Mutating a helical minibinder against a two-component transcriptional regulator

The surface covered by this binder consisted of a helix and a neighbouring strand and loop, with basic and acidic side chains around a small hydrophobic patch. It belonged to a two-component transcriptional regulator from Pseudomonadota, and the sequence used may be just one domain of that protein. All structures and effects on binding were computed rather than measured.

Target sequence: MDTLTLDPSSHRVTVDGEALEMGPTEFRLLHFFMTHPERVYSRSQLLDRVWGRNTYVEERTVDVHILRLRKVLAPSGCDRFVQTVRGAGYRFSLQA

Starting binder, 63 residues: SEAELDALVEEEFEELARHPRVRRRARRAQRRYRRLVRRGENLNDVMDELNELAEEVMRDAAQ

This is the structural model for those sequences.
């Protein structure tokens, strides 16, 4: 059983006690998803929540960082929790 | 920057094209991506496809 944990205080992410290394943007994205599971967020919603309001960041930045987050999670299999909802955005679900 | 972001997206398509299972779809999506960028059109659908193809590759590697 894979147990994904994230500690915002220490900026540590582990799966079954093993640390995962990721960039700061991937960490913030994962943190947002883990605190707001099961709901679909559009690209613009993710920009506002993770990159912040009044940023001039293109929406495809979201897609690139989703890919990077999935790559970090893939060896553990936890990438299955980050789900693309075609035409709508992305969802984080532990029931995957 | 836009140029850096574009280069990252192109690299992801090229990586996917190395996987036989998704190669044809990845190359088709990459050509569509380039066309949409050139025309300044919405990229969301082709970026969804990129992510879905990547999911297929990662799912296969996990077996």
């Amino acid at each position: 059983m894979d147990t994904l944990t994230l500690d915002p205080s220490s900026h540590r992410v582990t799966v079954d006690g093993e640390a995962l290394e990721m960039g700061p943007t991937e960490f913030r994205l994962l943190h947002f998803f883990m605190t707001h599971p099961e709901r679909v967020y559009s690209r613009s919603q993710l920009l506002d929540r993770v990159w912040g309001r009044n940023t001039y960041v293109e929406e495809r930045t979201v897609d690139v960082h989703i890919l990077r987050l999935r790559k970090v999670l893939a060896p553990s299999g936890c990438d299955r929790f980050v789900q693309t909802v075609r035409g709508a955005g992305y969802r984080f679900s532990l029931q995957a | 920057s836009e140029a850096e972001l574009d280069a990252l997206v192109e690299e992801e398509f090229e990586e996917l094209a190395r996987h036989p299972r998704v190669r044809r779809r990845a190359r088709r999506a990459q050509r569509r991506y380039r066309r949409l960028v050139r025309r300044g059109e919405n990229l969301n659908d082709v970026m969804d496809e990129l992510n879905e193809l990547a999911e297929e590759v990662m799912r296969d590697a996990a077996q």

The binder's first helix lay against the target helix bearing Arg60, Val64, Leu67 and Lys71. Its second helix made little contact, while its third ran from target Arg43 to Ala74 and also reached Thr84, Arg86 and Tyr90. Each mutation was made on the best design so far and carried forward only if it improved the prediction.

The first trial was Y33E, in the binder's second helix, and predicted affinity fell sharply. Tyr33 had been hydrogen bonded to target Arg60. A glutamate might seem a natural partner for arginine, but the variant could not be placed reliably on the target. Perhaps the shorter side chain fell short, or the ring was needed to support the binder's own fold.

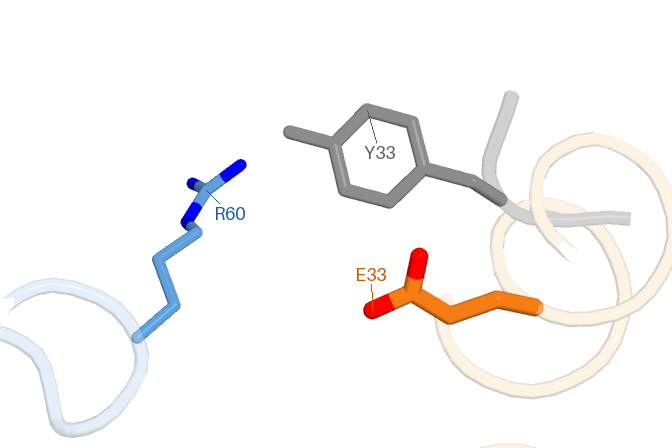
Y33E near target Arg60, with the variant laid onto the earlier pose, the old side chain in gray, the new one in orange and the target in blue. Throughout, dashed lines are the polar contacts of just the one model drawn; the text goes by what most predictions agree on, which may be fewer bonds.

With L43D, early in the third helix, the design was expected to be a weaker binder. Leu43 had rested against target Arg60, whereas the aspartate found no lasting partner, and binder Asn44 lost its backbone hydrogen bond to target Arg43. Arginine offers a hydrocarbon stem as well as a charge, and this position appeared to depend on packing against it.

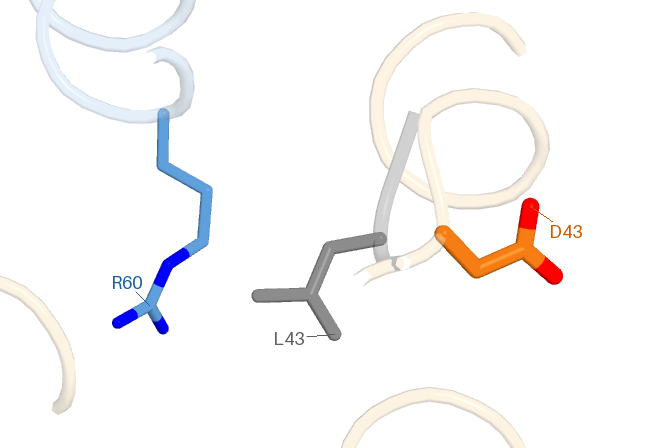
L43D beside target Arg60.

M58Q, at the far end of the same helix, left predicted affinity about the same. Met58 had touched target Arg70, Lys71 and Ala74. Glutamine kept only Ala74, while binder Leu8 picked up packing against target Val64. This edge of the interface seemed tolerant, but with no gain the methionine stayed.

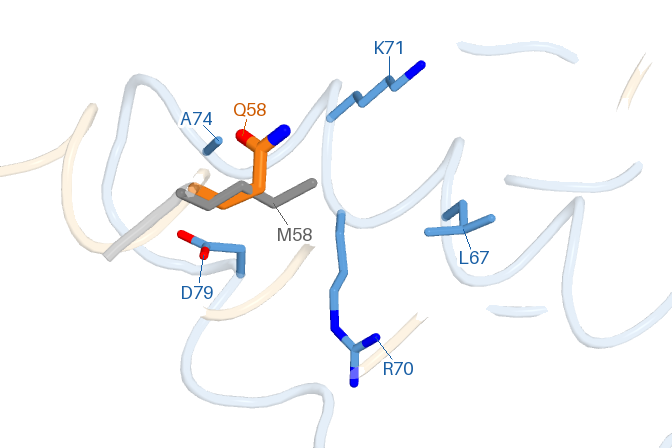
M58Q among target Leu67, Arg70, Lys71, Ala74 and Asp79.

Next came E12W in the first helix, and predicted affinity rose. Glu12 had lain against target Leu67 and formed a salt bridge with Lys71. Tryptophan gave up the charge pair and packed against both residues. Covering the leucine and the lysine's stem with a broad ring was probably worth more than the salt bridge. E12W was carried forward.

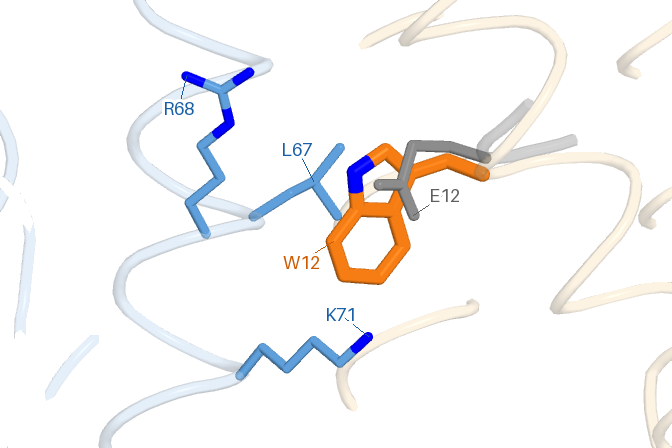
E12W with target Leu67, Arg68 and Lys71.

One helical turn away, L8F made no appreciable difference to predicted affinity. Leu8 had only grazed target Val64 and Arg68, and phenylalanine settled against both, as well as Leu67. However, binder Asn51 lost its hydrogen bond to the backbone of target Asp63, which may have cancelled the benefit. Leucine was retained.

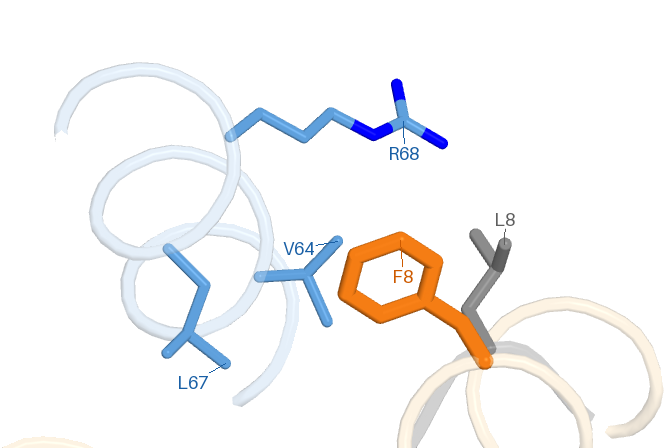
L8F with target Val64, Leu67 and Arg68.

The following trial, W12I, gave what was expected to be a weaker binder. Isoleucine still met target Leu67 but no longer reached Lys71, and binder Asn51 stopped packing against target Arg70. Hydrophobicity alone apparently could not replace the span of the indole ring, and Trp12 remained.

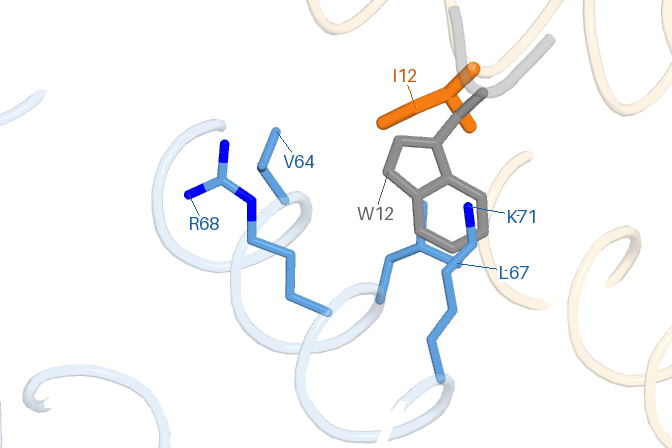
W12I with target Val64, Leu67, Arg68 and Lys71.

N44L, in the third helix, brought a steep fall in predicted affinity. Asn44 had packed against target Arg43, shared a backbone hydrogen bond with it, and also bonded to target Glu59. Leucine touched target Arg43 and Gly87 but made none of those bonds. It likely covered polar groups without replacing the water it displaced.

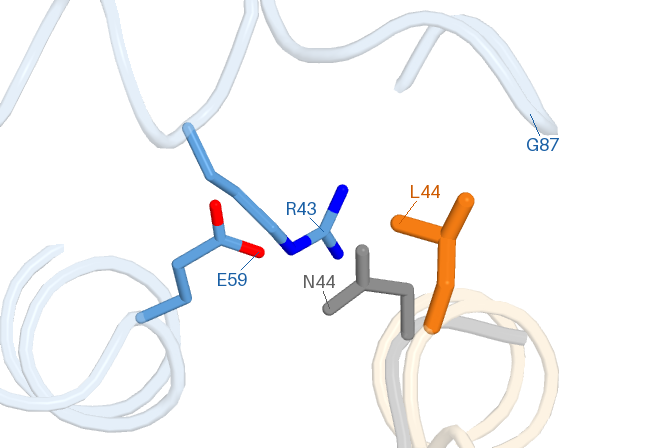
N44L near target Arg43, Glu59 and Gly87.

When E52S was made midway along the third helix, predicted affinity fell. Glu52 had lain across target Thr84 and Arg86, forming a salt bridge with the arginine. Serine merely brushed Thr84, and the bond from binder Asn51 to the target Asp63 backbone also disappeared. The loss of length, of charge or of both could have been responsible.

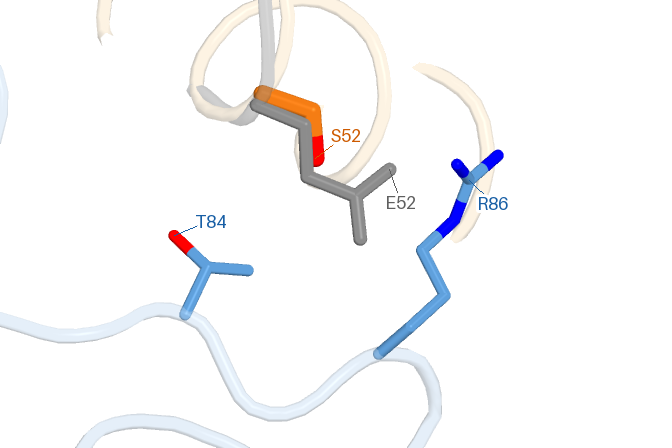
E52S beside target Thr84 and Arg86.

The D48Q variant, altered one turn earlier, was expected to be a much weaker binder. Asp48 had formed a salt bridge with target Arg43 and a hydrogen bond to the Gly87 backbone. Glutamine looked well accommodated, packing against target Arg43, Thr84 and Arg86 and bonding to the backbone of Val85, Gly87 and Gly89. Yet the salt bridge was gone, as was the one between binder Asp45 and target Arg86. Between these arginines, extra hydrogen bonds seemed a poor substitute for negative charge.

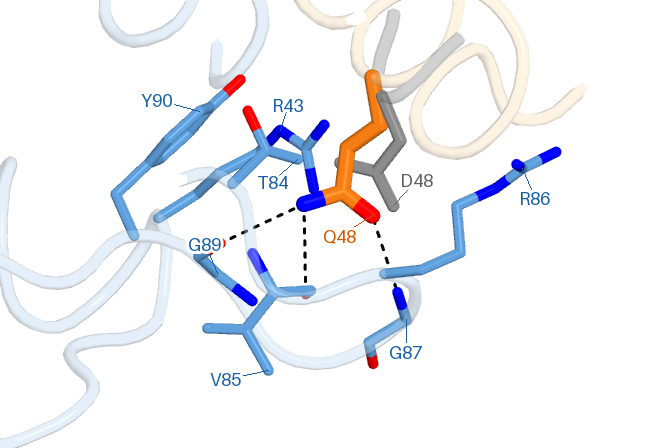
D48Q among target Arg43, Thr84, Val85, Arg86, Gly87, Gly89 and Tyr90.

With N51Y, in the middle of the third helix, predicted affinity fell a long way. Asn51 had nestled against target Leu67, Arg70 and Tyr90, hydrogen bonding to Arg70, Tyr90 and the backbone of Asp63. The tyrosine variant yielded no trustworthy complex, plausibly because the ring was too bulky for a site that suited a small amide.

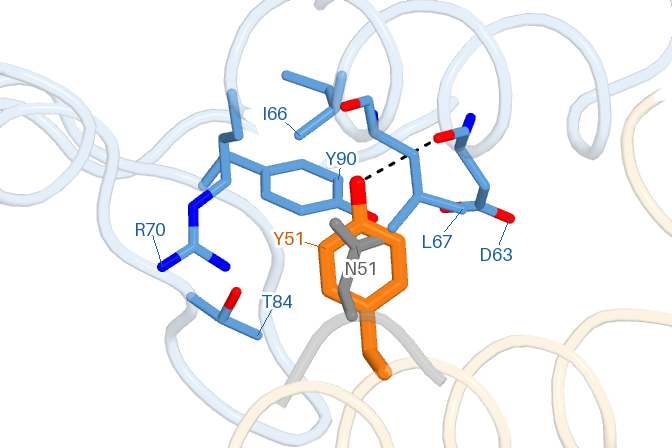
N51Y with target Asp63, Ile66, Leu67, Arg70, Thr84 and Tyr90.

M47G removed a side chain from the third helix, and the result was expected to be a stronger binder. Met47 had pressed against target Arg60 and Asp63. Glycine made only glancing contact with target Arg43, Asp63 and Tyr90, and binder Asn51 lost its packing against target Arg70. The contacts did not explain the gain, and glycine usually destabilizes a helix, though the methionine may have been crowding a polar spot. M47G joined E12W in the best design so far.

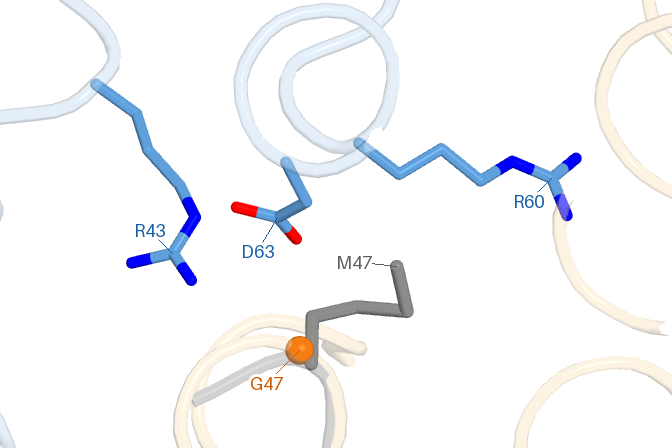
M47G near target Arg43, Arg60 and Asp63.

L8F was then tried on this new background, and predicted affinity fell. Leu8 by now sat against target Val64. Phenylalanine added Arg68, though not Leu67 as it had before. Binder Val9 gained contact with target Arg60, while binder Glu2 lost a salt bridge to it. In both backgrounds the ring's extra packing came with a polar contact lost elsewhere, suggesting that it nudged the binder out of position.

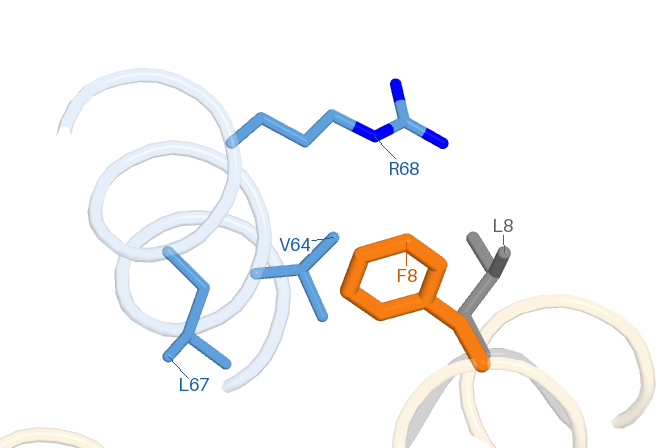
L8F alongside target Val64, Leu67 and Arg68.

N51Q lengthened the binder's central amide by one methylene, and predicted affinity rose. Glutamine preserved the hydrogen bonds to target Arg70, Tyr90 and the Asp63 backbone, along with packing against Ile66, Leu67 and Tyr90. It also reached target Thr84, which binder Glu52 ceased to pack against. The longer side chain probably filled the site better while offering the same donor and acceptor groups. N51Q was kept with E12W and M47G.

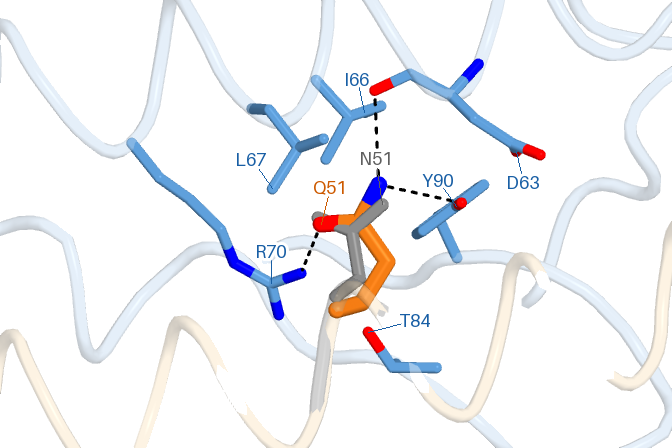
N51Q among target Asp63, Ile66, Leu67, Arg70, Thr84 and Tyr90.

At the same position, Q51D was expected to make a far weaker binder. No dependable bound arrangement emerged to replace the glutamine's network. Aspartate is shorter, its side chain cannot donate a hydrogen bond, and it would bring negative charge near target Asp63. These drawbacks presumably outweighed any attraction to target Arg70.

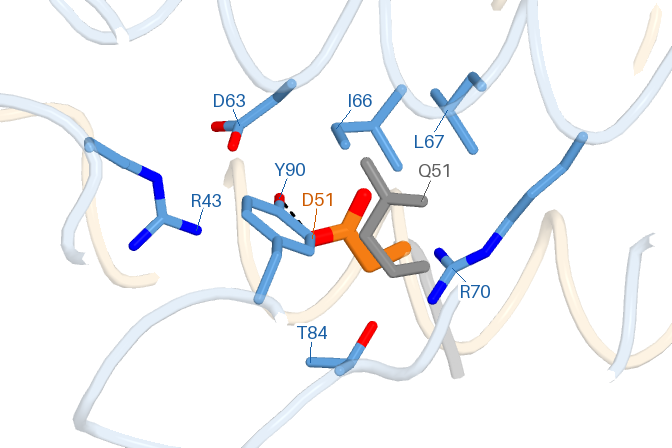
Q51D with target Arg43, Asp63, Ile66, Leu67, Arg70, Thr84 and Tyr90.

Back in the first helix, D6I caused a large fall in predicted affinity. Asp6 had formed a salt bridge with target Arg60, which isoleucine cannot do, and the variant's position on the target became uncertain. That charge pair may have anchored this end of the helix.

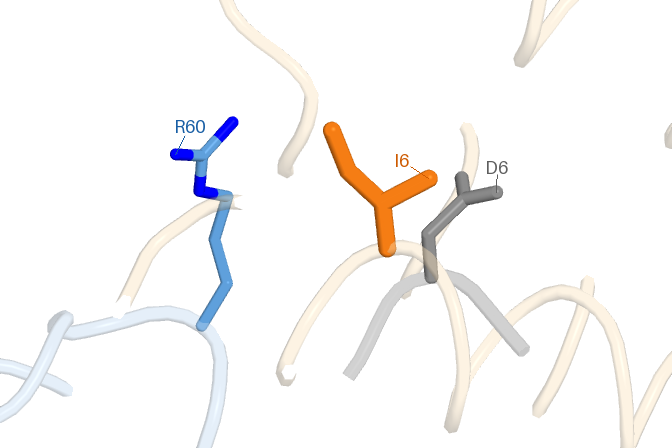
D6I beside target Arg60.

After N44V in the third helix, the design was expected to bind much more weakly. Asn44 had been hydrogen bonded to target Arg43 and Glu59, and with valine there was no convincing model of the complex. Valine is a poor helix former, but helix-friendly leucine had also fared badly, so the missing amide was the likelier common cause.

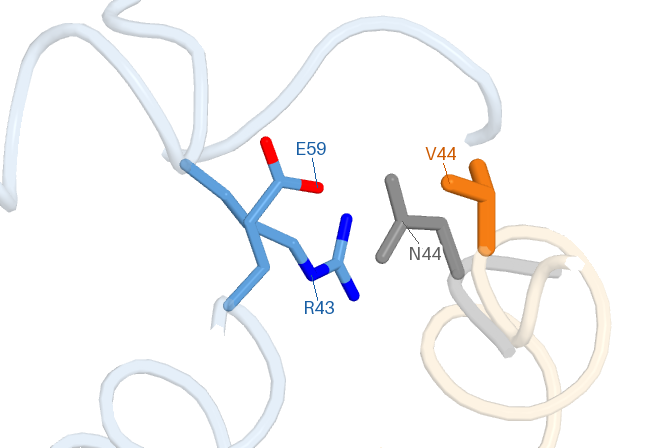
N44V, laid onto the earlier pose, near target Arg43 and Glu59.

Another trial placed Q51R in the third helix, and predicted affinity dropped steeply. Where glutamine had bonded to target Asp63, Arg70 and Tyr90, the arginine variant had no well-defined binding mode. Its length and its positive charge next to Arg70 were both plausible liabilities. Of the residues tried here, only the amides appeared to fit.

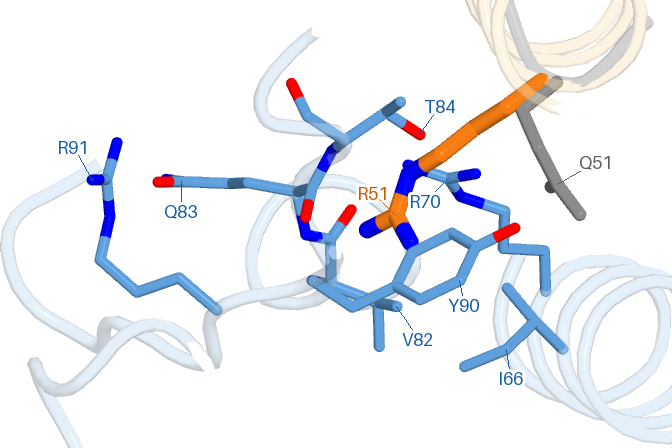
Q51R, laid onto the earlier pose, with target Ile66, Arg70, Val82, Gln83, Thr84, Tyr90 and Arg91.

With D48S, also in the third helix, predicted affinity fell heavily. Serine hydrogen bonded to target Arg43 and still touched Arg86, but it lacked the aspartate's salt bridge, its packing against Thr84 and its bond to the Gly87 backbone. A larger and a smaller neutral residue had now both done poorly, which pointed to the charge as the important feature.

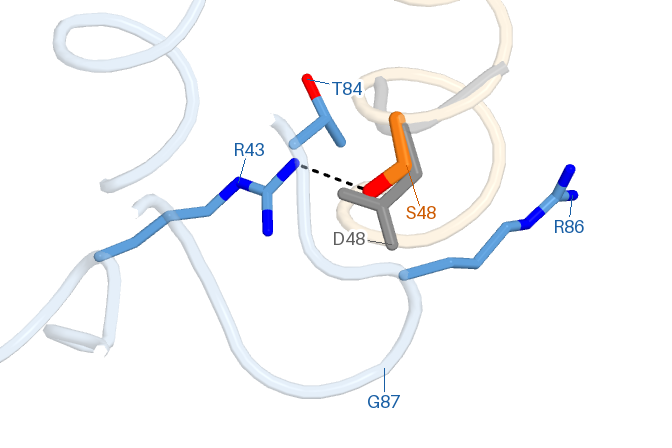
D48S with target Arg43, Thr84, Arg86 and Gly87.

The best design overall was E12W/M47G/N51Q. It was expected to be a much stronger binder than the starting design, and its interface was modelled with confidence.

Final binder: SEAELDALVEEWFEELARHPRVRRRARRAQRRYRRLVRRGENLNDVGDELQELAEEVMRDAAQ

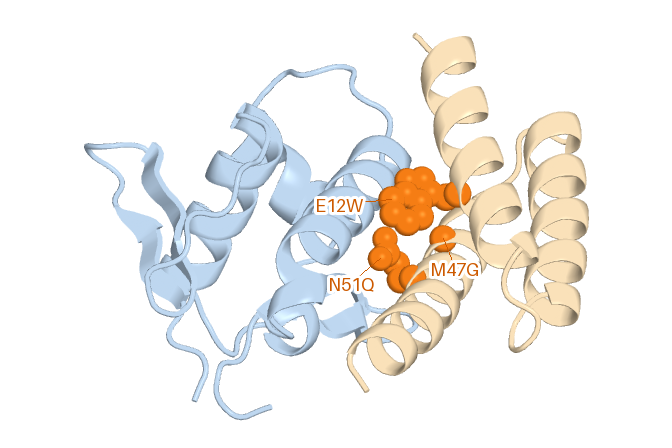
The final complex, with the target in pale blue, the binder in pale orange and the side chains that differ from the start as orange spheres.

Taken together, the predictions favored a binder that met the target's arginines with well-placed acids: Asp6 against Arg60, Asp48 against Arg43 and Glu52 against Arg86. They did not favor adding acids indiscriminately, since binder Tyr33 and Leu43 served target Arg60 better than their acidic replacements. They favored amides at binder positions 44 and 51, with asparagine facing target Arg43 and Glu59, and glutamine between target Asp63, Arg70 and Tyr90. A broad aromatic at binder position 12 suited target Leu67 and Lys71, glycine was preferred to methionine at 47, and position 58 accepted methionine or glutamine. The changes to avoid in the binder, by these predictions, were hydrophobic residues at 6 or 44, neutral ones at 48, serine at 52, and charged or bulky ones at 51, while phenylalanine at 8 was at best neutral.